Mutations in a minibinder against an OmpR/PhoB-type domain

The target is an OmpR/PhoB-type domain-containing protein from the Terrabacteria group.

Target sequence: MYGNEGKIPLTPTEFKLLLTLAAKPGVVYSRLQLLETLEDGILNDERTVDAHISRIRKKIEDDPSDPVYIQTVYGFGYRFGDRL

Starting binder sequence: EEEEEDEDDDDDDVTGKAFIFKIKAKGASTKKIKKFAKYIKKFIKRKNPNSEIEIVLLPDDDGDIRILVIASIDKKELEEILKLLKKFIKKLQ

Co-folded model of the target and the binder:
């Protein structure tokens, strides 16, 4: 039986960041690389990327403080969780 | 192959949606679930070649499997995915 976590709507920014990470699991993207995927990067900076990741985690992680999907690679950036 | 686009990032038609499904998969074949995920992705792409979709399988702490579908899809496509998932899960039993 499938779960009931259902549909989670994403803002355009959240969708683009999540899709970028999920398309290549295990690949580490710097904050700058993630920022460059956003069309309005001028309105965002590297700290804004952290805020977007936090919002995505609250939407998709069971425990945002112990994330499974979006993982922080300290000193480098973020990657999509995969055990490759 | 770069495209210019016009930025309507606050439209509530949402650029995309994430769908998280947790299935009881104790002892179930992860290989079969991965093949099914590829089938769904191919099915959606055939119906809407411009769609963006990723399907990721992650193990859960309870031995269940999480299926994350990240897609720019509409309500009809969502219902089709759910229908296919229910049918497939039924066959796993």
């Amino acid at each position: 039986m499938y779960g009931n976590e259902g549909k989670i709507p994403l803002t355009p920014t959240e969708f683009k960041l999540l899709l970028t990470l999920a398309a290549k699991p295990g690949v580490v993207y710097s904050r700058l690389q993630l920022l460059e995927t956003l069309e309005d990067g001028i309105l965002n900076d590297e700290r804004t990327v952290d805020a977007h990741i936090s919002r995505i985690r609250k939407k998709i992680e069971d425990d945002p403080s112990d994330p499974v999907y979006i993982q922080t690679v300290y000193g480098f950036g973020y990657r999509f969780g995969d055990r490759l | 192959e770069e495209e210019e686009e016009d930025e309507d990032d606050d439209d509530d038609d949402v650029t995309g949606k994430a769908f998280i499904f947790k299935i009881k998969a104790k002892g179930a074949s992860t290989k079969k679930i991965k093949k099914f995920a590829k089938y769904i992705k191919k099915f959606i792409k055939r119906k809407n070649p411009n769609s963006e979709i990723e399907i990721v399988l992650l193990p859960d702490d309870d031995g269940d499997i999480r299926i994350l579908v990240i897609a720019s899809i509409d309500k009809k496509e969502l219902e089709e995915i759910l229908k296919l998932l229910k049918k497939f899960i039924k066959k796993l039993q």

All structures and outcomes here are computed, with predicted complexes judged at their interface, and none is measured.

With methionine in place of Glu7, alanine in place of Val14 and methionine in place of Phe19, the binder's predicted association with the target seems to hold. Met19, on the first strand, lies against target Lys7 as the phenylalanine does, suggesting that a ring is not essential. The other two positions contribute little contact. The starting binder remains the best design so far.

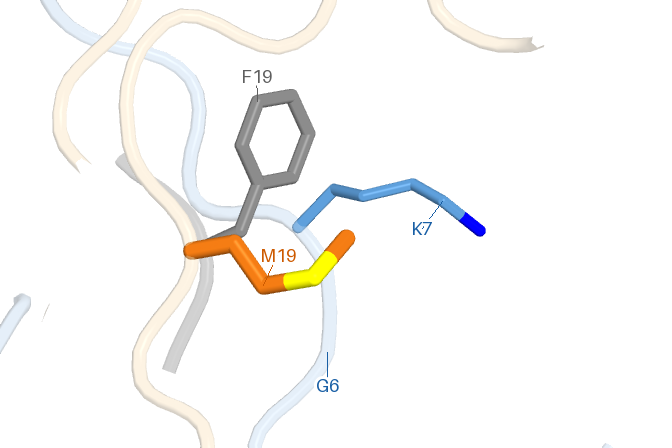
Methionine (orange) in place of Phe19 (gray), with target Gly6 and Lys7 (blue). In every panel, a dashed line is a polar contact in that particular model; the text counts only contacts that most of the models share.

Following tryptophan in place of Thr15 and methionine in place of both Gly16 and Lys22, the binder is predicted to bind more weakly. Position 15 loses target Pro12 and Phe15, and position 16 loses its backbone hydrogen bond to target Leu10, which probably loosens this end of the strand. Met22 finds no partner. The candidate is dropped.

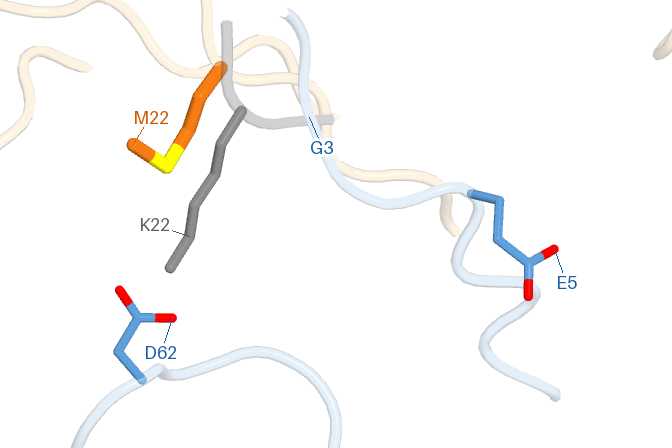
Methionine in place of Lys22, with target Gly3, Glu5 and Asp62.

Methionine in place of Asp9, isoleucine in place of Thr15 and histidine in place of Ile20 are together unfavorable for predicted binding, and are not kept. Ile20 rests on target Ile8 and Ile60 and forms a backbone hydrogen bond with target Gly6. The more polar histidine trades these for a hydrogen bond and contact with target Tyr69. Ile15 loses the threonine's contacts, and loop position 9 stays clear of the target.

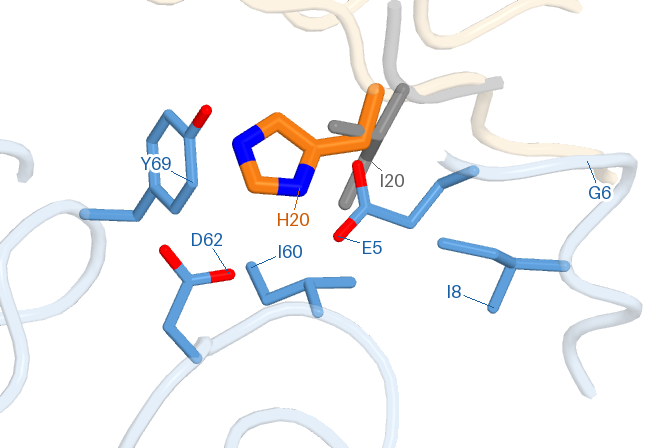
Histidine in place of Ile20, with target Glu5, Gly6, Ile8, Ile60, Asp62 and Tyr69.

Against the target, glutamine in place of both Arg66 and Ile70 makes for a far worse predicted binder, which is discarded. On the third strand, Arg66 forms a salt bridge with target Asp62, and Ile70 covers target Phe15, Leu18 and Leu19. Neutral, polar glutamine seems ill suited to either job, but the candidate has no reliable placement from which to read new contacts.

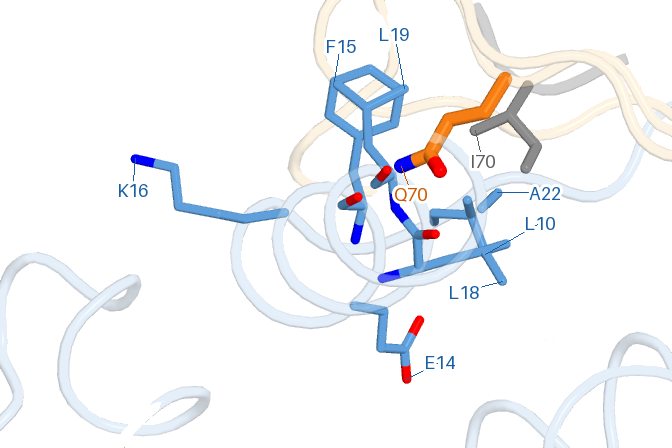
Glutamine in place of Ile70, laid onto the earlier pose, with target residues including Phe15, Leu18 and Leu19.

With alanine in place of Gly16 and tyrosine in place of Phe19, the modelled association seems unchanged. Ala16 keeps the backbone bond to target Leu10 and reaches target Phe15, while Tyr19 touches target Gly6 as well as Lys7. These small additions bring no clear gain, so the starting binder stays.

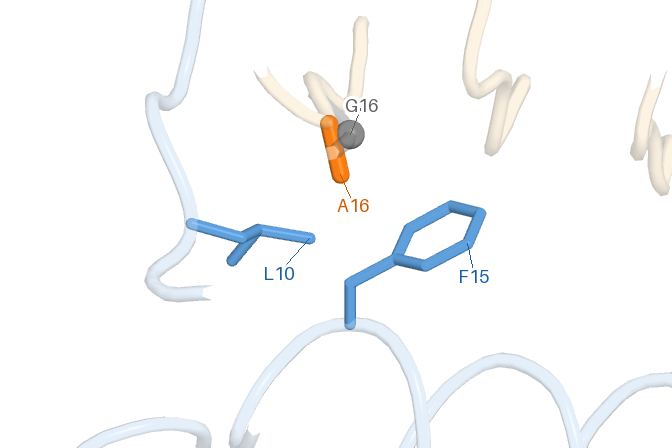
Alanine in place of Gly16, with target Leu10 and Phe15.

Following valine in place of Ala28 and glutamate in place of Leu78, the binder is predicted to bind more strongly. Leu78, on the second helix, only leans against target Lys7, whereas glutamate keeps that contact and adds a salt bridge. The charge pairing is the likelier cause, since loop position 28 has no steady target contact either way. This becomes the best design so far.

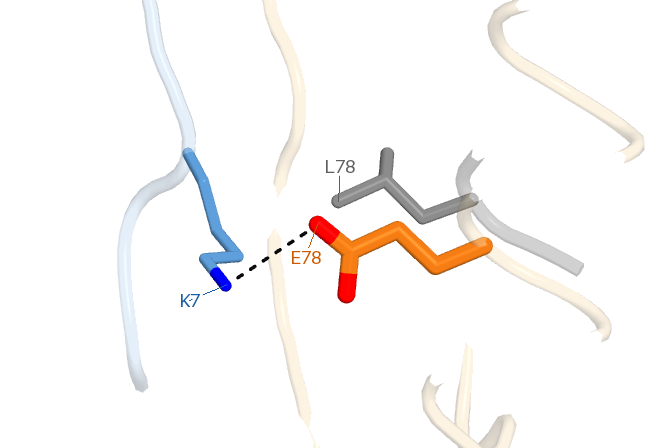
Glutamate in place of Leu78, with target Lys7.

Tyrosine in place of Ala18, threonine in place of Ile20 and lysine in place of Glu78 are together about neutral for predicted binding, and are not carried forward. The first strand slips by two residues, so that positions 18 and 20 pair with target Leu10 and Ile8, taking over from positions 16 and 18. Tyr18 lies against target Leu10, Pro12 and Phe15, perhaps offsetting the like charges of binder Lys78 and target Lys7.

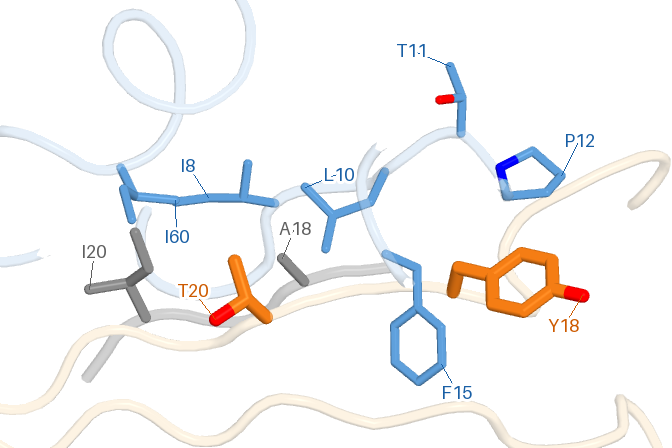
Tyrosine in place of Ala18 and threonine in place of Ile20, the old binder laid onto the new pose, with target residues including Ile8, Leu10, Pro12 and Phe15.

Against the target, leucine in place of Ile23 and methionine in place of Arg66 make for a worse predicted binder, so neither is kept. Uncharged Met66 loses the salt bridge to target Asp62 and only grazes target Tyr69. Leu23 picks up target Gly3, and the first strand slips in the same way.

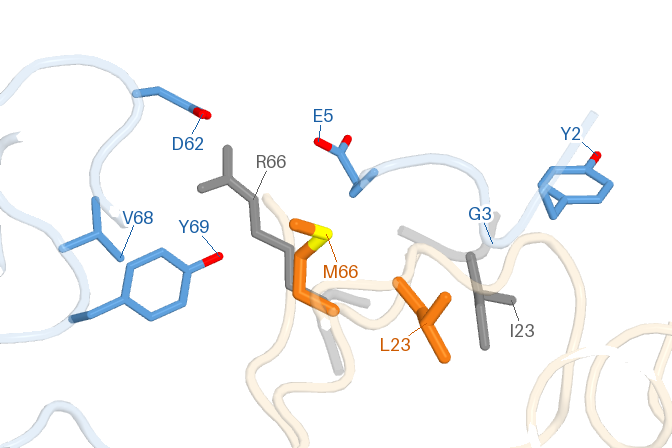
Methionine in place of Arg66 and leucine in place of Ile23, with target residues including Gly3, Asp62 and Tyr69.

With proline in place of Lys24 and valine in place of Glu54, the computed association seems to hold. Val54, on the second strand, keeps target Leu19 and Ala23 and gains Ala22, but binder Val56 loses that same alanine and binder Leu58 loses target Phe80. Nonpolar contact seems merely redistributed, and position 24 stays off the target. The best design so far is unchanged.

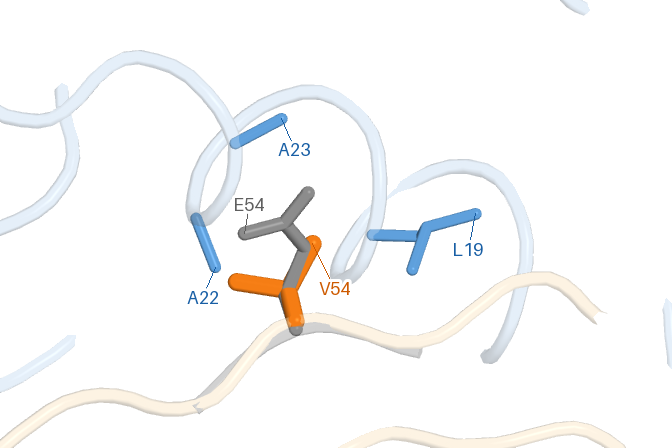
Valine in place of Glu54, with target Leu19, Ala22 and Ala23.

Following valine in place of Lys24 and leucine in place of Arg66, the binder is expected to bind more weakly. Leu66 offers target Asp62 no charge and makes no steady contact, Val24 only brushes target Gly3, and the first strand slips again. The candidate is dropped.

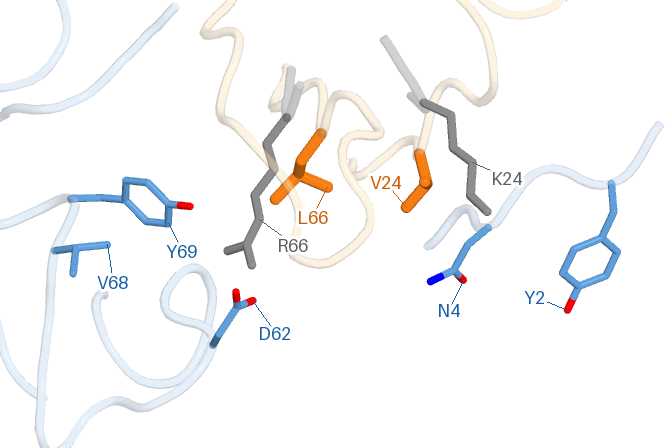
Leucine in place of Arg66 and valine in place of Lys24, with target Tyr2, Asn4, Asp62, Val68 and Tyr69.

Lysine in place of Glu52 and isoleucine in place of Leu57 are together unfavorable for modelled binding, and are set aside. Lys52 still rests on target Phe15 and Leu19, but the charge reversal removes a salt bridge with target Lys16, a plausible cost. Position 57 only skims target Leu84 either way, while binder Val56 loses target Ala22 and binder Leu58 and Leu68 lose target Phe80.

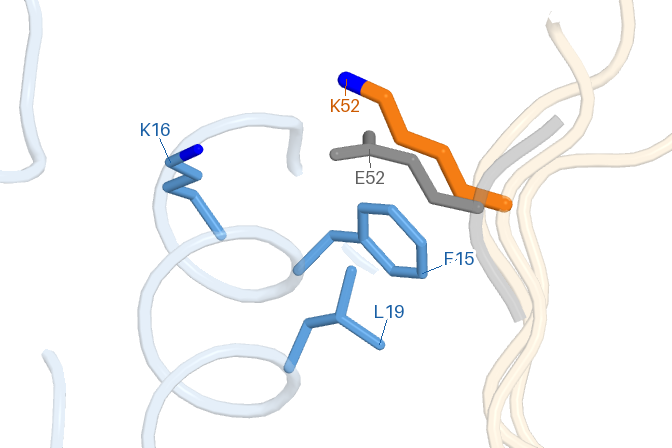
Lysine in place of Glu52, with target Phe15, Lys16 and Leu19.

Against the target, glycine in place of Ala18 and lysine in place of Glu54 make for a worse predicted binder, which is not kept. Lys54 leaves target Leu19 and Ala23 for Ala22. The first strand slips, moving the backbone bond of position 18 from target Ile8 to Leu10, where glycine has no side chain to cover the nonpolar surface.

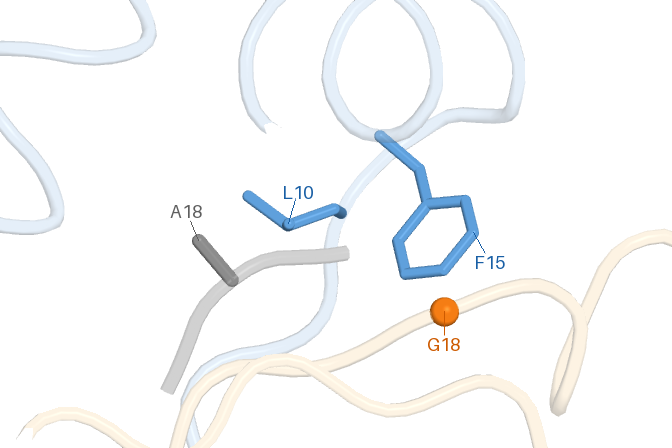
Glycine in place of Ala18, the old binder laid onto the new pose, with target Leu10 and Phe15.

With tryptophan in place of Ala18 and alanine in place of Ile70, the predicted association seems to deteriorate sharply, and the candidate is discarded. Trp18 reaches target Pro12 and Phe15 from a slipped strand, much as tyrosine does there without an overall loss. That points to Ala70, which is too short to do more than graze target Phe15, Leu18 and Leu19.

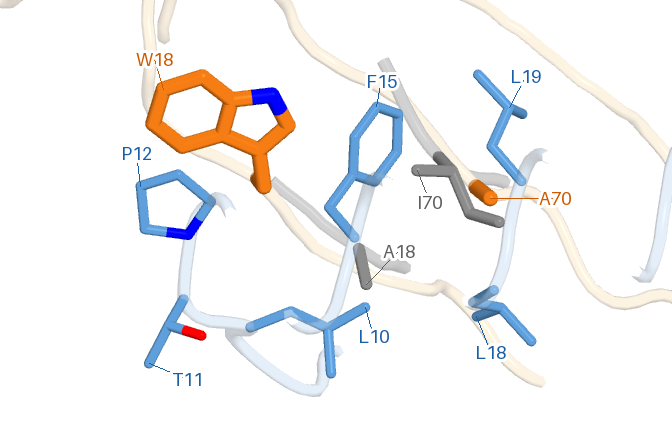
Tryptophan in place of Ala18 and alanine in place of Ile70, the old binder laid onto the new pose, with target residues including Pro12, Phe15, Leu18 and Leu19.

Following tyrosine in place of both Gly16 and Phe21, the binder is predicted to bind more strongly. Tyr16 keeps the backbone bond to target Leu10 and lays its ring against target Leu10, Pro12 and Phe15, a surface that glycine cannot cover. Binder Lys17 gains target Pro9, and binder Lys22 forms a salt bridge with target Asp62. Tyr21 has no steady contact, so Tyr16 is the likelier contributor. Both join the best design so far.

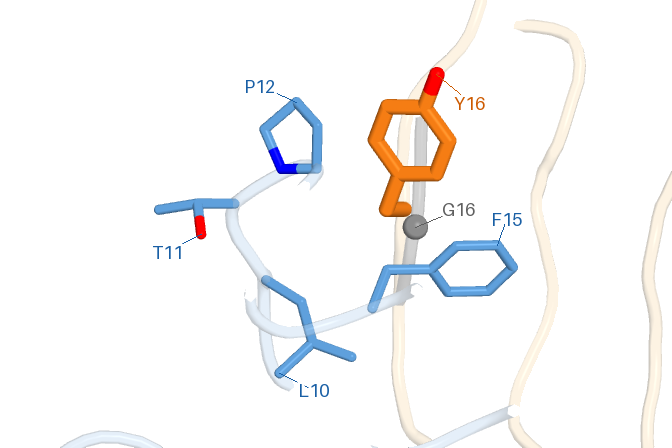
Tyrosine in place of Gly16, with target Leu10, Thr11, Pro12 and Phe15.

Tryptophan in place of Tyr16 and phenylalanine in place of Ala71 are together strongly unfavorable for predicted binding, and are dropped. Trp16 loses all the tyrosine's contacts as the strand slips, perhaps because the larger ring fits poorly. On the third strand, Phe71 only grazes target Phe15, like the alanine.

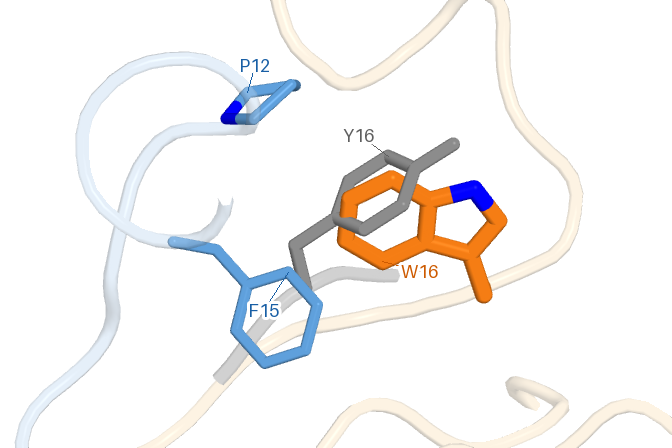
Tryptophan in place of Tyr16, the old binder laid onto the new pose, with target Pro12 and Phe15.

Against the target, tyrosine in place of Ile65 and valine in place of Arg66 make for a worse modelled binder, so neither is kept. Position 65 loses target Leu84. Val66 touches target Tyr69 and Leu84 but cannot supply the arginine's salt bridge to target Asp62 or its hydrogen bond to target Tyr69. Binder Leu57 also loses a backbone bond to target Leu84.

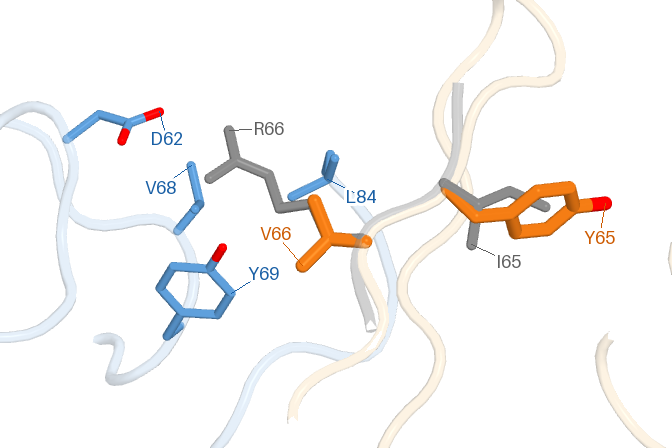
Valine in place of Arg66 and tyrosine in place of Ile65, with target Asp62, Val68, Tyr69 and Leu84.

With phenylalanine in place of Tyr16 and alanine in place of Lys22, the predicted association seems to deteriorate greatly. Ala22 gives up the salt bridge to target Asp62, and Phe16 makes no steady target contact. The contacts do not explain why so similar a ring disengages, and the hydroxyl's role is not isolated. The candidate is dropped.

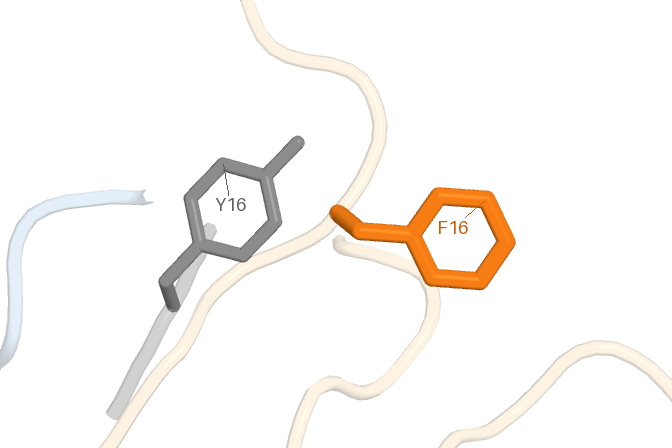
Phenylalanine in place of Tyr16, the old binder laid onto the new pose, with no target residue close enough to draw.

Following isoleucine in place of Tyr16, leucine in place of Ile20 and isoleucine in place of Val56, the binder is expected to bind far more weakly. Ile16 retains only target Phe15, and Leu20 keeps target Ile8, Ile60 and Tyr69 but loses Asn4. Their backbone bonds to target Leu10 and Gly6 vanish, suggesting weakened strand pairing. Ile56 loses target Arg83. None is kept.

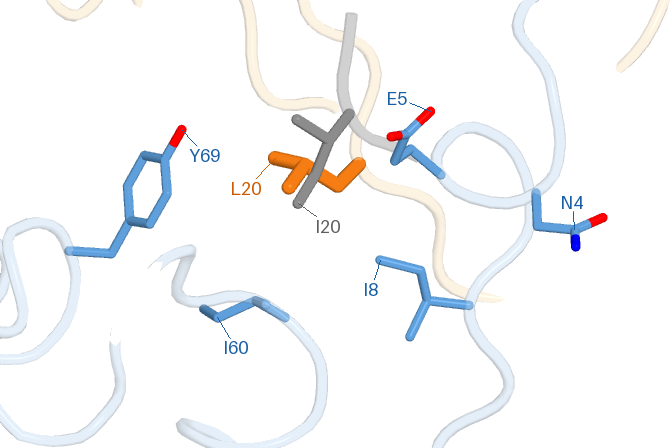
Leucine in place of Ile20, with target Asn4, Glu5, Ile8, Ile60 and Tyr69.

Valine in place of Ala18, glutamine in place of Leu82 and arginine in place of Lys86 are together favorable for predicted binding. Val18, whose branched side chain suits a strand, keeps the backbone bond to target Ile8 and adds contact with target Leu10. Two helix positions newly engage, with Gln82 hydrogen bonding to target Glu5 and Lys7 and Arg86 forming a salt bridge with target Glu5. Binder Lys22 also gains a backbone bond to target Asn4. Any of these may contribute, and all three mutations are kept.

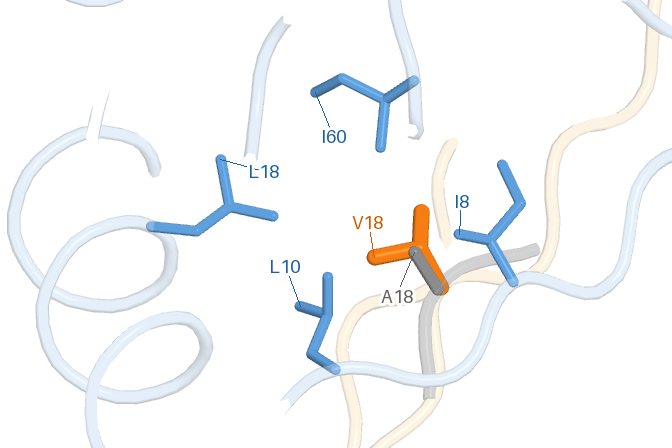
Valine in place of Ala18, with target Ile8, Leu10, Leu18 and Ile60.

This candidate is the best overall, with a confidently modelled interface and far better predicted binding than the start. It carries Tyr16, Val18, Tyr21, Val28, Glu78, Gln82 and Arg86.

Final binder sequence: EEEEEDEDDDDDDVTYKVFIYKIKAKGVSTKKIKKFAKYIKKFIKRKNPNSEIEIVLLPDDDGDIRILVIASIDKKEEEEIQKLLRKFIKKLQ

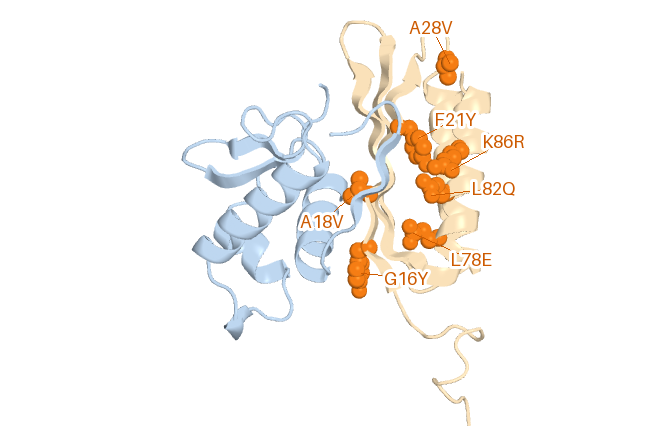
The final complex, target pale blue and binder pale orange, with side chains that differ from the start as orange spheres.

The predictions favor a binder whose first strand pairs through positions 16, 18, 20 and 22 with target Leu10, Ile8, Gly6 and Asn4. They favor tyrosine at 16 against target Pro12 and Phe15, valine at 18 against target Leu10, and isoleucine at 20 against target Ile8 and Ile60. On the other strands, they favor a sizeable nonpolar residue such as Ile70 over target Phe15, Leu18 and Leu19, with Val56 and Leu58 over target Phe80. Around this core they favor complementary polar groups: binder Arg66 and Lys22 for target Asp62, and binder Glu78, Gln82 and Arg86 for target Lys7 and Glu5. Binder positions 19 and 54 appear to tolerate some nonpolar alternatives.

Although no mutation is tested alone, the predictions argue against replacing binder Tyr16 even with another aromatic residue, removing the positive charge at 22 or 66, putting lysine at 52 or 54, and making position 70 small or polar. They also disfavor changes that slip the first strand along the target, which at best leave modelled binding about the same.